Nanobody design against an Actinomycetes helix-turn-helix domain-containing protein

Target, a helix-turn-helix domain-containing protein from Actinomycetes: MLEQQYTPAEAAKIARRHVVTIRRDLVDKTLHGTQRVDGGRWLISEGCLSAYMAGAKCAHQAVTNVTPLRRSA

Starting nanobody, numbered sequentially along the chain: QVQLQESGGGLVQPGGSLRLSCAASGRISSNYLTSWFRQAPGKEREFVAVAYAGSGSTFYADSVQGRFTVSRDDAKNTVYLQMNSLKPEDTAVYYCAIYEPSSGGPGDQYWGQGTQVTVSA

In silico complex, binder last:
Amino acid sequence: MLEQQYTPAEAAKIARRHVVTIRRDLVDKTLHGTQRVDGGRWLISEGCLSAYMAGAKCAHQAVTNVTPLRRSA
Amino acid sequence: QVQLQESGGGLVQPGGSLRLSCAASGRISSNYLTSWFRQAPGKEREFVAVAYAGSGSTFYADSVQGRFTVSRDDAKNTVYLQMNSLKPEDTAVYYCAIYEPSSGGPGDQYWGQGTQVTVSA
């Protein structure tokens, strides 16, 4: 089942952050989100918002990228 | 309009327990999420826990994982934060928050006034 999706304005309310901070953190990849087109609307999953608030990586960051804690041989 | 009132804070020894309560004065739809934040003097407010409606999913900050538990009692219209194995680092003002989603835009966020928790040897 798909997770609830949040806009930056909604995430800002939930996380008690200014929306400018949420948008900056999306660009910086501190908060994982998706856009359909470059410069388009951001969407943030429930899991990624929760991880962001807790200072951890979400499942989407693990799925999107190779696990960075392992050295390649 | 929902008004939130925290209670249950106080002074406790390290290793002790407290249960914070967050009583809502109005009706809350079943489709809301509850969160707890805390702020120590001179520090930034930090996330403690979130509980989502419907799914029942909960997430905790690493610093409190395994020690704190969020729950709610719908009959009393009250949300709880059970805090066990308290440490001096847990000293802060604790705030509850409720977010009610809206289909037409950002939902409503409600905040409590805060309750002081002090963990001192």
């Amino acid at each position: 089942m798909l997770e609830q999706q949040y806009t930056p304005a909604e995430a800002a309310k939930i996380a008690r952050r200014h929306v400018v901070t949420i948008r900056r953190d999306l660009v910086d990849k501190t908060l994982h989100g998706t856009q359909r087109v470059d410069g388009g609307r951001w969407l943030i999953s429930e899991g990624c918002l929760s991880a962001y608030m807790a200072g951890a990586k979400c499942a989407h960051q693990a799925v999107t990228n190779v696990t960075p804690l392992r050295r390649s041989a | 309009q929902v008004q939130l009132q925290e209670s249950g804070g106080g002074l406790v020894q390290p290793g002790g327990s407290l249960r914070l309560s967050c009583a809502a004065s109005g009706r809350i739809s079943s489709n809301y999420l509850t969160s707890w934040f805390r702020q120590a003097p001179g520090k930034e407010r930090e996330f403690v826990a979130v509980a989502y409606a419907g799914s029942g999913s909960t997430f905790y900050a690493d610093s409190v994982q395994g020690r704190f538990t969020v729950s709610r009692d719908d009959a009393k219209n009250t949300v709880y934060l059970q805090m066990n194995s308290l440490k001096p680092e847990d000293t802060a003002v604790y705030y509850c928050a409720i977010y009610e989603p809206s289909s037409g835009g950002p939902g409503d966020q409600y905040w409590g006034q805060g309750t002081q928790v002090t963990v001192s040897a």

All structures and binding outcomes here are computed predictions, not measurements.

Trial 1 changes the nanobody's phenylalanine 59 to aspartate, tyrosine 99 to histidine and glycine 105 to lysine. Phe59 in CDR2 rests on target Ser50, while in CDR3, Tyr99 lies against target Lys13 and Ile14, and Gly105 grazes target Glu10. The variant ranks worse than the parent sequence, the best design so far. It has no reliable pose, so its contacts are unknown, but shrinking two aromatic side chains may cost packing.

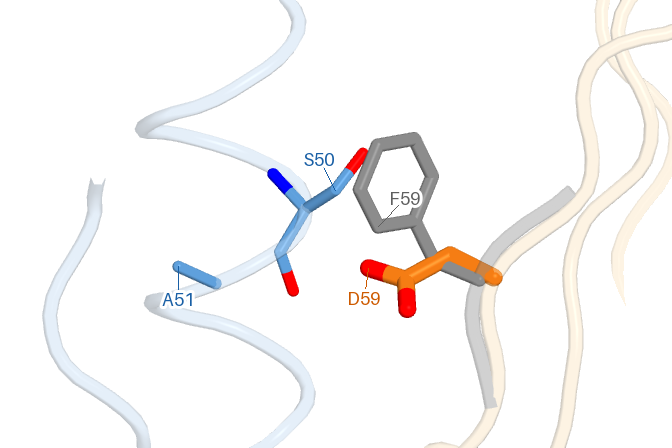
Phenylalanine 59 to aspartate, overlaid on the parent pose near target Ser50 and Ala51, with the old side chain gray, the new one orange and target residues blue. Only one of the repeated predictions is pictured each time, with dashes for its possible hydrogen bonds; the discussion ignores those that don't recur across predictions.

Trial 2 mutates tyrosine 52 to glutamate, serine 57 to arginine and glycine 105 to alanine. Tyr52 in CDR2 packs against target Tyr6 and Glu46 and hydrogen bonds to Ser50 and the Glu46 backbone. Ser57 and Gly105 only brush target Glu46 and Glu10, respectively. The predicted effect is negative, and the binding position is uncertain. A carboxylate at 52 could repel target Glu46.

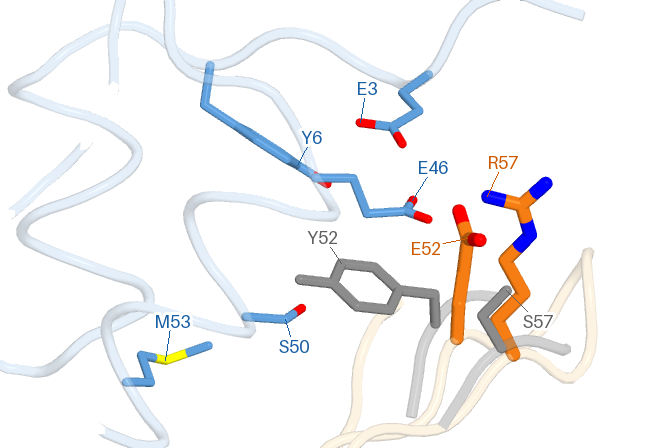
Tyrosine 52 to glutamate and serine 57 to arginine, overlaid near target Tyr6, Glu46 and Ser50.

In trial 3, valine 50 goes to isoleucine, serine 55 to tyrosine and glycine 107 to serine. In CDR2, Val50 meets target Met53 and Ser55 skims target Glu46. The backbone of Gly107 in CDR3 hydrogen bonds to target Lys13. This design comes out behind in the prediction, with no dependable pose. All three residues grow, so crowding is possible.

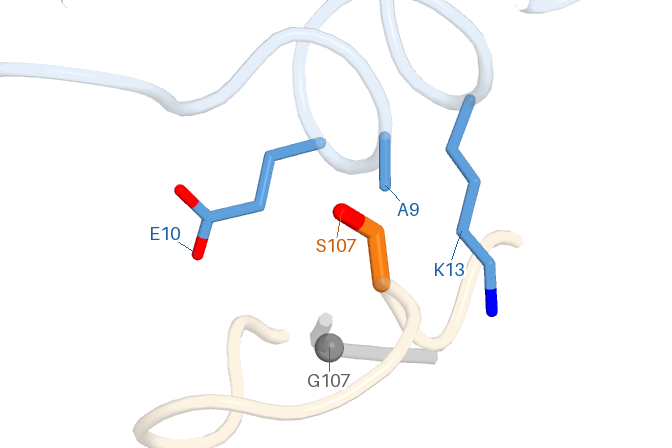
Glycine 107 to serine, overlaid near target Ala9, Glu10 and Lys13.

Trial 4 combines serine 35 to tyrosine, tyrosine 52 to methionine and phenylalanine 59 to histidine. Ser35 in CDR1 lightly touches target Ile14, Tyr52 spans target Tyr6, Glu46 and Ser50, and Phe59 covers that same serine. The combination ranks worse and cannot be placed with confidence. A tyrosine ring may not fit in the space of the small Ser35.

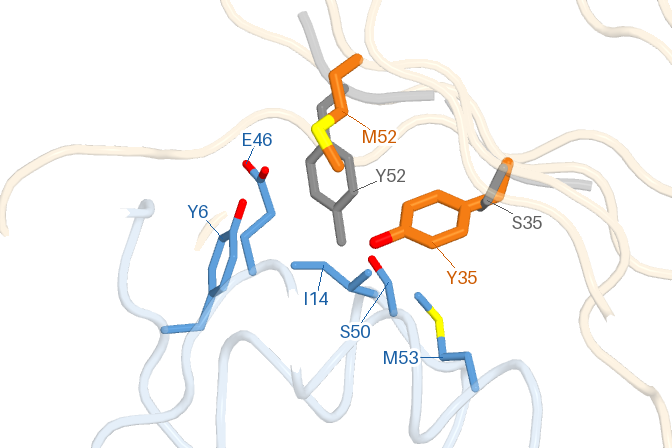
Tyrosine 52 to methionine and serine 35 to tyrosine, overlaid near target Tyr6, Ile14 and Glu46.

Trial 5 stays within CDR2, with valine 50 to tyrosine, serine 55 to tyrosine and serine 57 to alanine. Val50 sits against target Met53, and both serines lie at the edge of target Glu46. The prediction puts the variant behind, without a clear pose. Two added rings may be more than this surface accommodates.

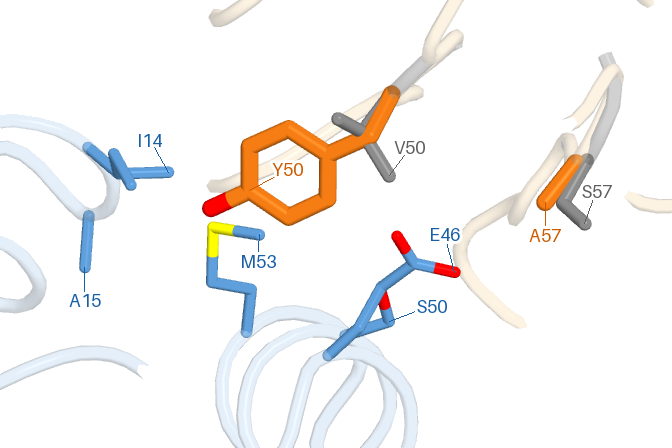
Valine 50 to tyrosine and serine 57 to alanine, overlaid near target Glu46, Ser50 and Met53.

Trial 6 alters CDR3 through tyrosine 99 to lysine, glycine 105 to lysine and glutamine 109 to histidine. Tyr99 leans on target Lys13 and Ile14, and Gly105 skirts target Glu10. Gln109 packs along target Lys13 and hydrogen bonds to its backbone. The predicted effect is negative, and no trustworthy pose emerges. A lysine at 99 would trade a ring for a positive charge near target Lys13, plausibly a poor exchange.

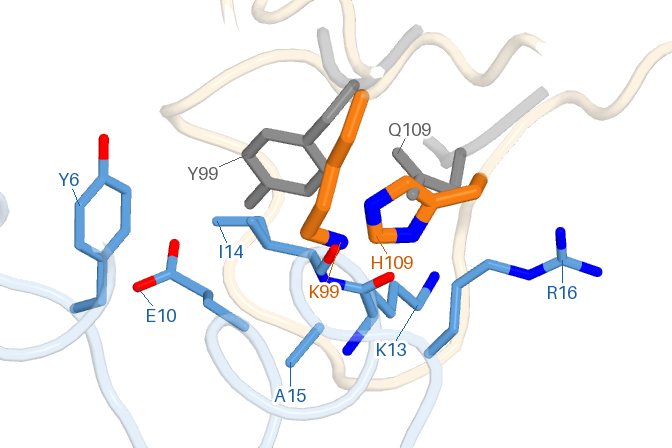
Tyrosine 99 to lysine and glutamine 109 to histidine, overlaid near target Glu10, Lys13 and Ile14.

Trial 7 takes asparagine 31 to lysine, tyrosine 52 to asparagine and serine 55 to aspartate. Asn31 in CDR1 has no lasting target contact. Tyr52 packs and hydrogen bonds around target Glu46, which Ser55 just reaches. The variant ranks worse, and its placement is unresolved. Asp55 might be unwelcome beside the target's negatively charged Glu46.

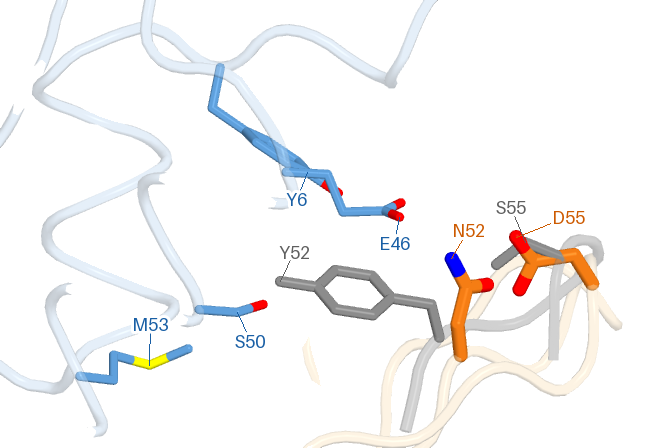
Tyrosine 52 to asparagine and serine 55 to aspartate, overlaid near target Tyr6, Glu46 and Ser50.

The mutations in trial 8 are leucine 33 to methionine, valine 50 to glutamine and tyrosine 99 to isoleucine. Leu33 in CDR1 and Tyr99 both rest on target Ile14, with Tyr99 also meeting target Lys13 and Val50 meeting target Met53. The design comes out behind in the prediction and lacks a credible pose. Reshaping three packing residues, and making one of them polar, probably spoils the hydrophobic fit.

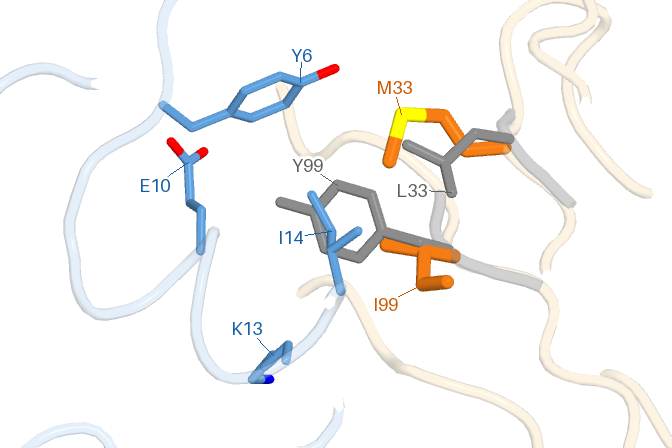
Tyrosine 99 to isoleucine and leucine 33 to methionine, overlaid near target Lys13 and Ile14.

Trial 9 brings together serine 35 to proline, valine 50 to alanine and glycine 107 to methionine. The original residues graze target Ile14, pack against target Met53 and hydrogen bond to target Lys13, respectively. This set ranks worse, with no firm pose. Proline lacks a backbone NH and could disturb the strand around position 35, while alanine offers the target's methionine less surface.

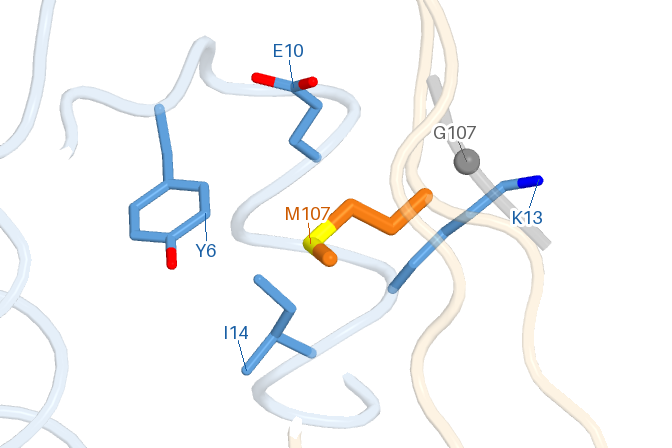
Glycine 107 to methionine, overlaid near target Glu10, Lys13 and Ile14.

Trial 10 changes tyrosine 52 to arginine, serine 57 to aspartate and phenylalanine 59 to tyrosine. Tyr52 engages target Tyr6, Glu46 and Ser50, flanked by Ser57 near Glu46 and Phe59 on Ser50. The predicted effect is negative, and the pose is too uncertain to interpret. Arginine could in principle pair with target Glu46, but Asp57 may bring a competing negative charge.

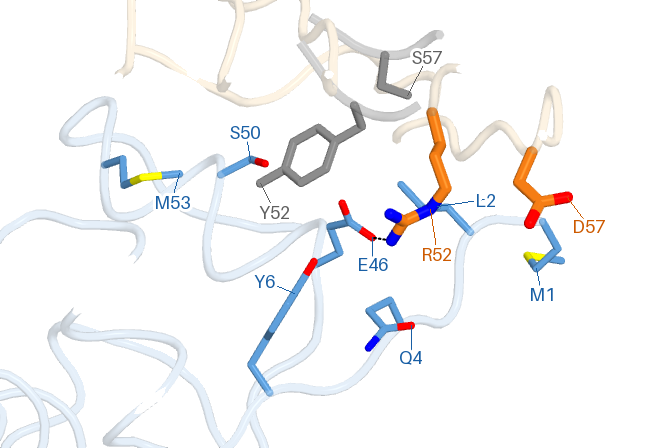
Tyrosine 52 to arginine and serine 57 to aspartate near target Tyr6, Glu46 and Ser50.

Trial 11 introduces serine 35 to threonine, serine 102 to asparagine and glycine 107 to leucine. Ser35 makes glancing contact with target Ile14, as Ser102 in CDR3 does with target Glu10, and Gly107 bonds through its backbone to target Lys13. The variant comes out behind in the prediction, with no reliable placement. Every replacement of Gly107 so far belongs to a worse design, so the loop may need glycine's flexibility, though none is tested alone.

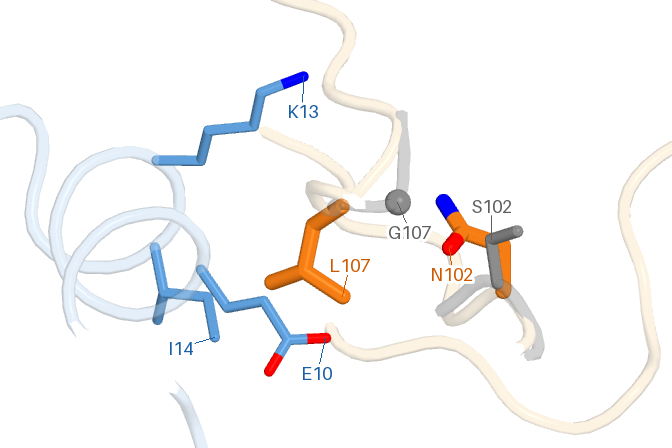
Glycine 107 to leucine and serine 102 to asparagine, overlaid near target Glu10 and Lys13.

In trial 12, tyrosine 52 becomes asparagine, serine 55 becomes arginine and phenylalanine 59 becomes asparagine. Tyr52 and Phe59 share target Ser50, Tyr52 also contacts target Tyr6 and Glu46, and Ser55 brushes the latter. The design ranks worse and yields no convincing pose. Removing both rings may lose packing that the polar replacements do not make up.

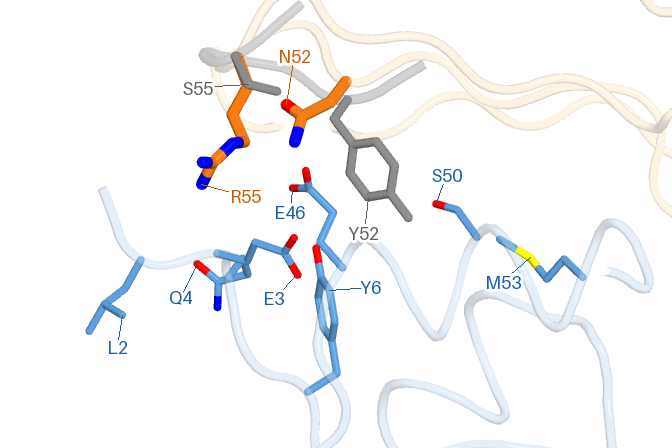
Tyrosine 52 to asparagine and serine 55 to arginine, overlaid near target Tyr6, Glu46 and Ser50.

Trial 13 mutates tyrosine 52 to glycine, glycine 56 to alanine and proline 101 to lysine. Tyr52 has its packing and hydrogen bonds among target Tyr6, Glu46 and Ser50, whereas Gly56 in CDR2 and Pro101 in CDR3 make no persistent target contact. The variant ranks far better and becomes the parent sequence.

The pose shifts. Lys101 forms a salt bridge with target Glu10, packs against target Gln4 and Tyr6, and hydrogen bonds to the target's Gln5 backbone. Gly52 and Ala56 only skim target Glu46 and Gly47, respectively. Leu33 now reaches target Glu46, the Ala53 backbone hydrogen bonds to it, and Val50 gains target Ser50. Meanwhile, target Lys13 loses its packing with Pro106 and its hydrogen bonds with Gly107 and Gln109. Removing the ring at 52 may let CDR2 settle closer while Lys101 anchors CDR3, but the mutations share the credit. Tyr52 is thus dispensable in this combination, and its loss alone need not explain the earlier results.

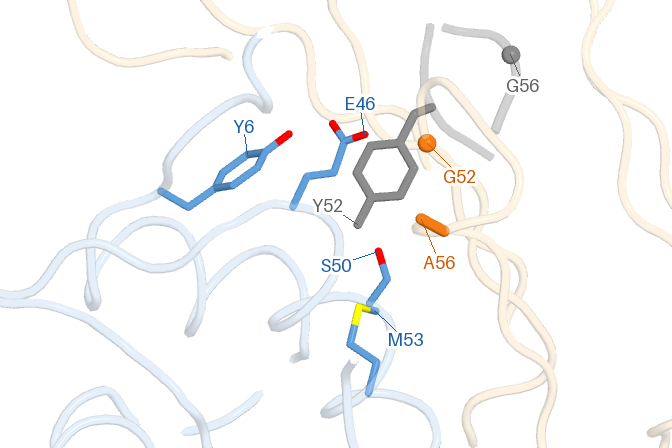
Tyrosine 52 to glycine and glycine 56 to alanine near target Tyr6, Glu46 and Ser50.

Trial 14 changes threonine 34 to glycine, alanine 53 to threonine and glycine 54 to serine. Ala53 in CDR2 has its backbone hydrogen bond to target Glu46, while Thr34 in CDR1 and Gly54 in CDR2 have no stable target contact. The design comes out ahead in the prediction, and all three mutations pass into the parent sequence. Thr53 keeps the backbone bond and adds packing and a side-chain hydrogen bond to target Glu46. Ser54 grazes that glutamate, Gly34 stays clear of the target, and Leu33 picks up target Tyr6. Threonine's hydroxyl and methyl seem well matched to the glutamate's carboxylate and aliphatic stem, although their contribution is not isolated.

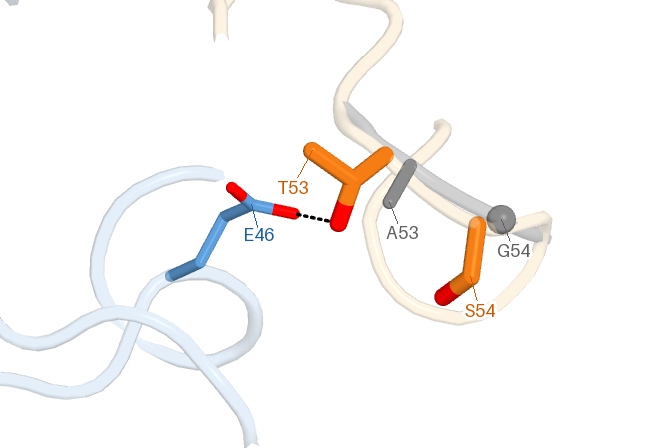
Alanine 53 to threonine and glycine 54 to serine beside target Glu46.

Trial 15 takes asparagine 31 to histidine, valine 50 to proline and proline 106 to histidine. Asn31 now rests on target Gln4, Val50 lies against target Ser50 and Met53, and Pro106 in CDR3 just reaches target Glu10. The predicted effect is strongly negative, with no dependable pose. Proline at 50 may distort the strand leading into CDR2, and losing Pro106 may loosen CDR3.

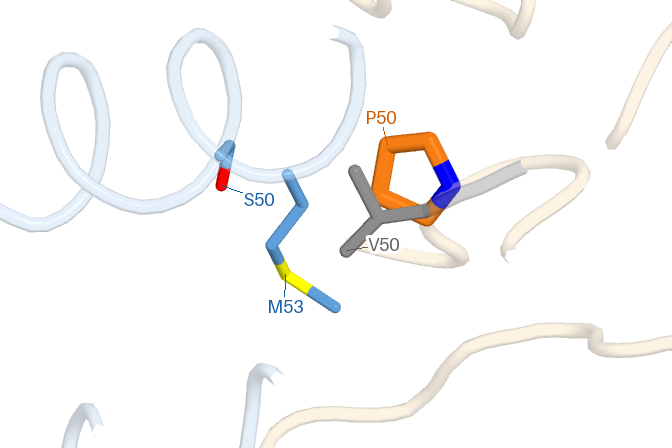
Valine 50 to proline, overlaid near target Ser50 and Met53.

Trial 16 combines leucine 33 to isoleucine, threonine 53 to serine and tyrosine 99 to asparagine. Leu33 contacts target Tyr6, Ile14 and Glu46, and Thr53 packs against and hydrogen bonds to Glu46. Tyr99 now covers target Tyr6, Glu10, Lys13 and Ile14, with a hydrogen bond to Glu10. The variant ranks far worse. Ile33 keeps the same partners, and Ser53 retains the hydrogen bonds but loses the packing. Asn99 touches only target Ile14, so the missing ring and hydroxyl are the likeliest cause, perhaps along with the methyl lost at 53.

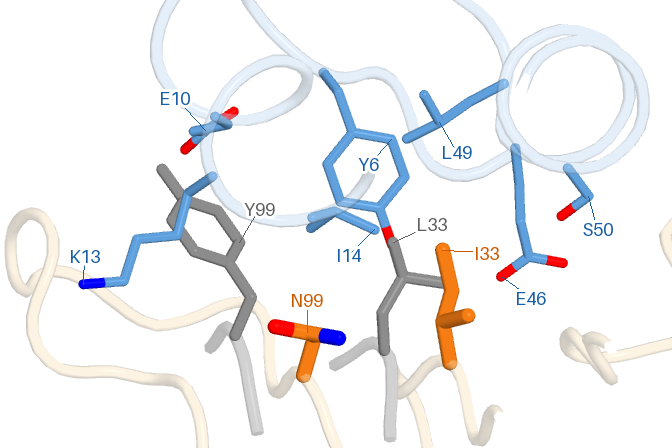
Leucine 33 to isoleucine and tyrosine 99 to asparagine near target Tyr6, Glu10, Lys13 and Ile14.

Trial 17 changes leucine 33 to tyrosine, glycine 52 to tyrosine and proline 106 to histidine. Leu33 sits among target Tyr6, Ile14 and Glu46, while Gly52 and Pro106 lightly touch target Glu46 and Glu10, respectively. The design comes out far behind in the prediction and cannot be confidently placed. The shifted pose probably lacks room for rings at both 33 and 52, though His106, shared with trial 15, could also contribute.

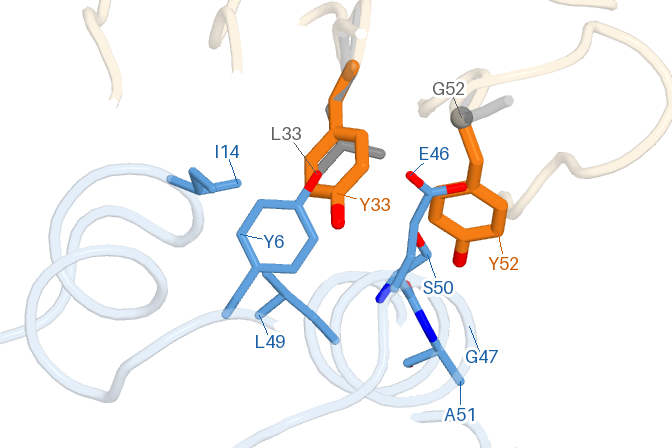
Leucine 33 to tyrosine and glycine 52 to tyrosine, overlaid near target Tyr6, Ile14 and Glu46.

The best design overall comes from trial 14 and carries Gly34, Gly52, Thr53, Ser54, Ala56 and Lys101. It ranks far better than the starting nanobody, and its predicted interface is moderately confident.

Final sequence: QVQLQESGGGLVQPGGSLRLSCAASGRISSNYLGSWFRQAPGKEREFVAVAGTSSASTFYADSVQGRFTVSRDDAKNTVYLQMNSLKPEDTAVYYCAIYEKSSGGPGDQYWGQGTQVTVSA

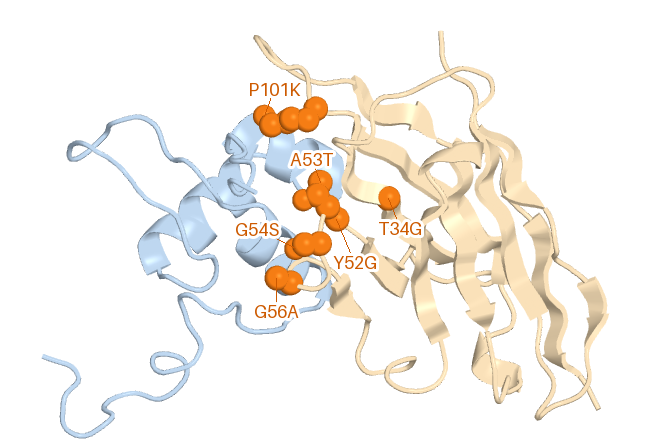
The final complex, with the target pale blue, the nanobody pale orange and side chains that differ from the start as orange spheres.

The predictions favor a binder that engages both target Glu10 and Glu46 and packs on the nonpolar surface nearby. Around Glu10, that means a long, positively charged side chain at nanobody position 101 and a tyrosine at 99 that also covers target Tyr6, Lys13 and Ile14. Around Glu46, it means small hydroxyl-bearing residues, Thr53 and Ser57, with glycine leaving space at 52. Medium aliphatic side chains suit 33 and 50, and the rings of Phe47 and Phe59 cover target Ser50, Ala51, Met53, Ala54 and Ala56 between them. Framework Phe37, Arg45 and Trp111 pack against target Arg16, although Arg45 puts like charges close together.

Because every trial changes several residues, the cautions are tentative. The predictions disfavor designs that add acidic residues near target Glu46, replace Tyr99 or Phe59, put rings at 33, 35 or 50, place proline at 35 or 50, or replace Pro106 or Gly107.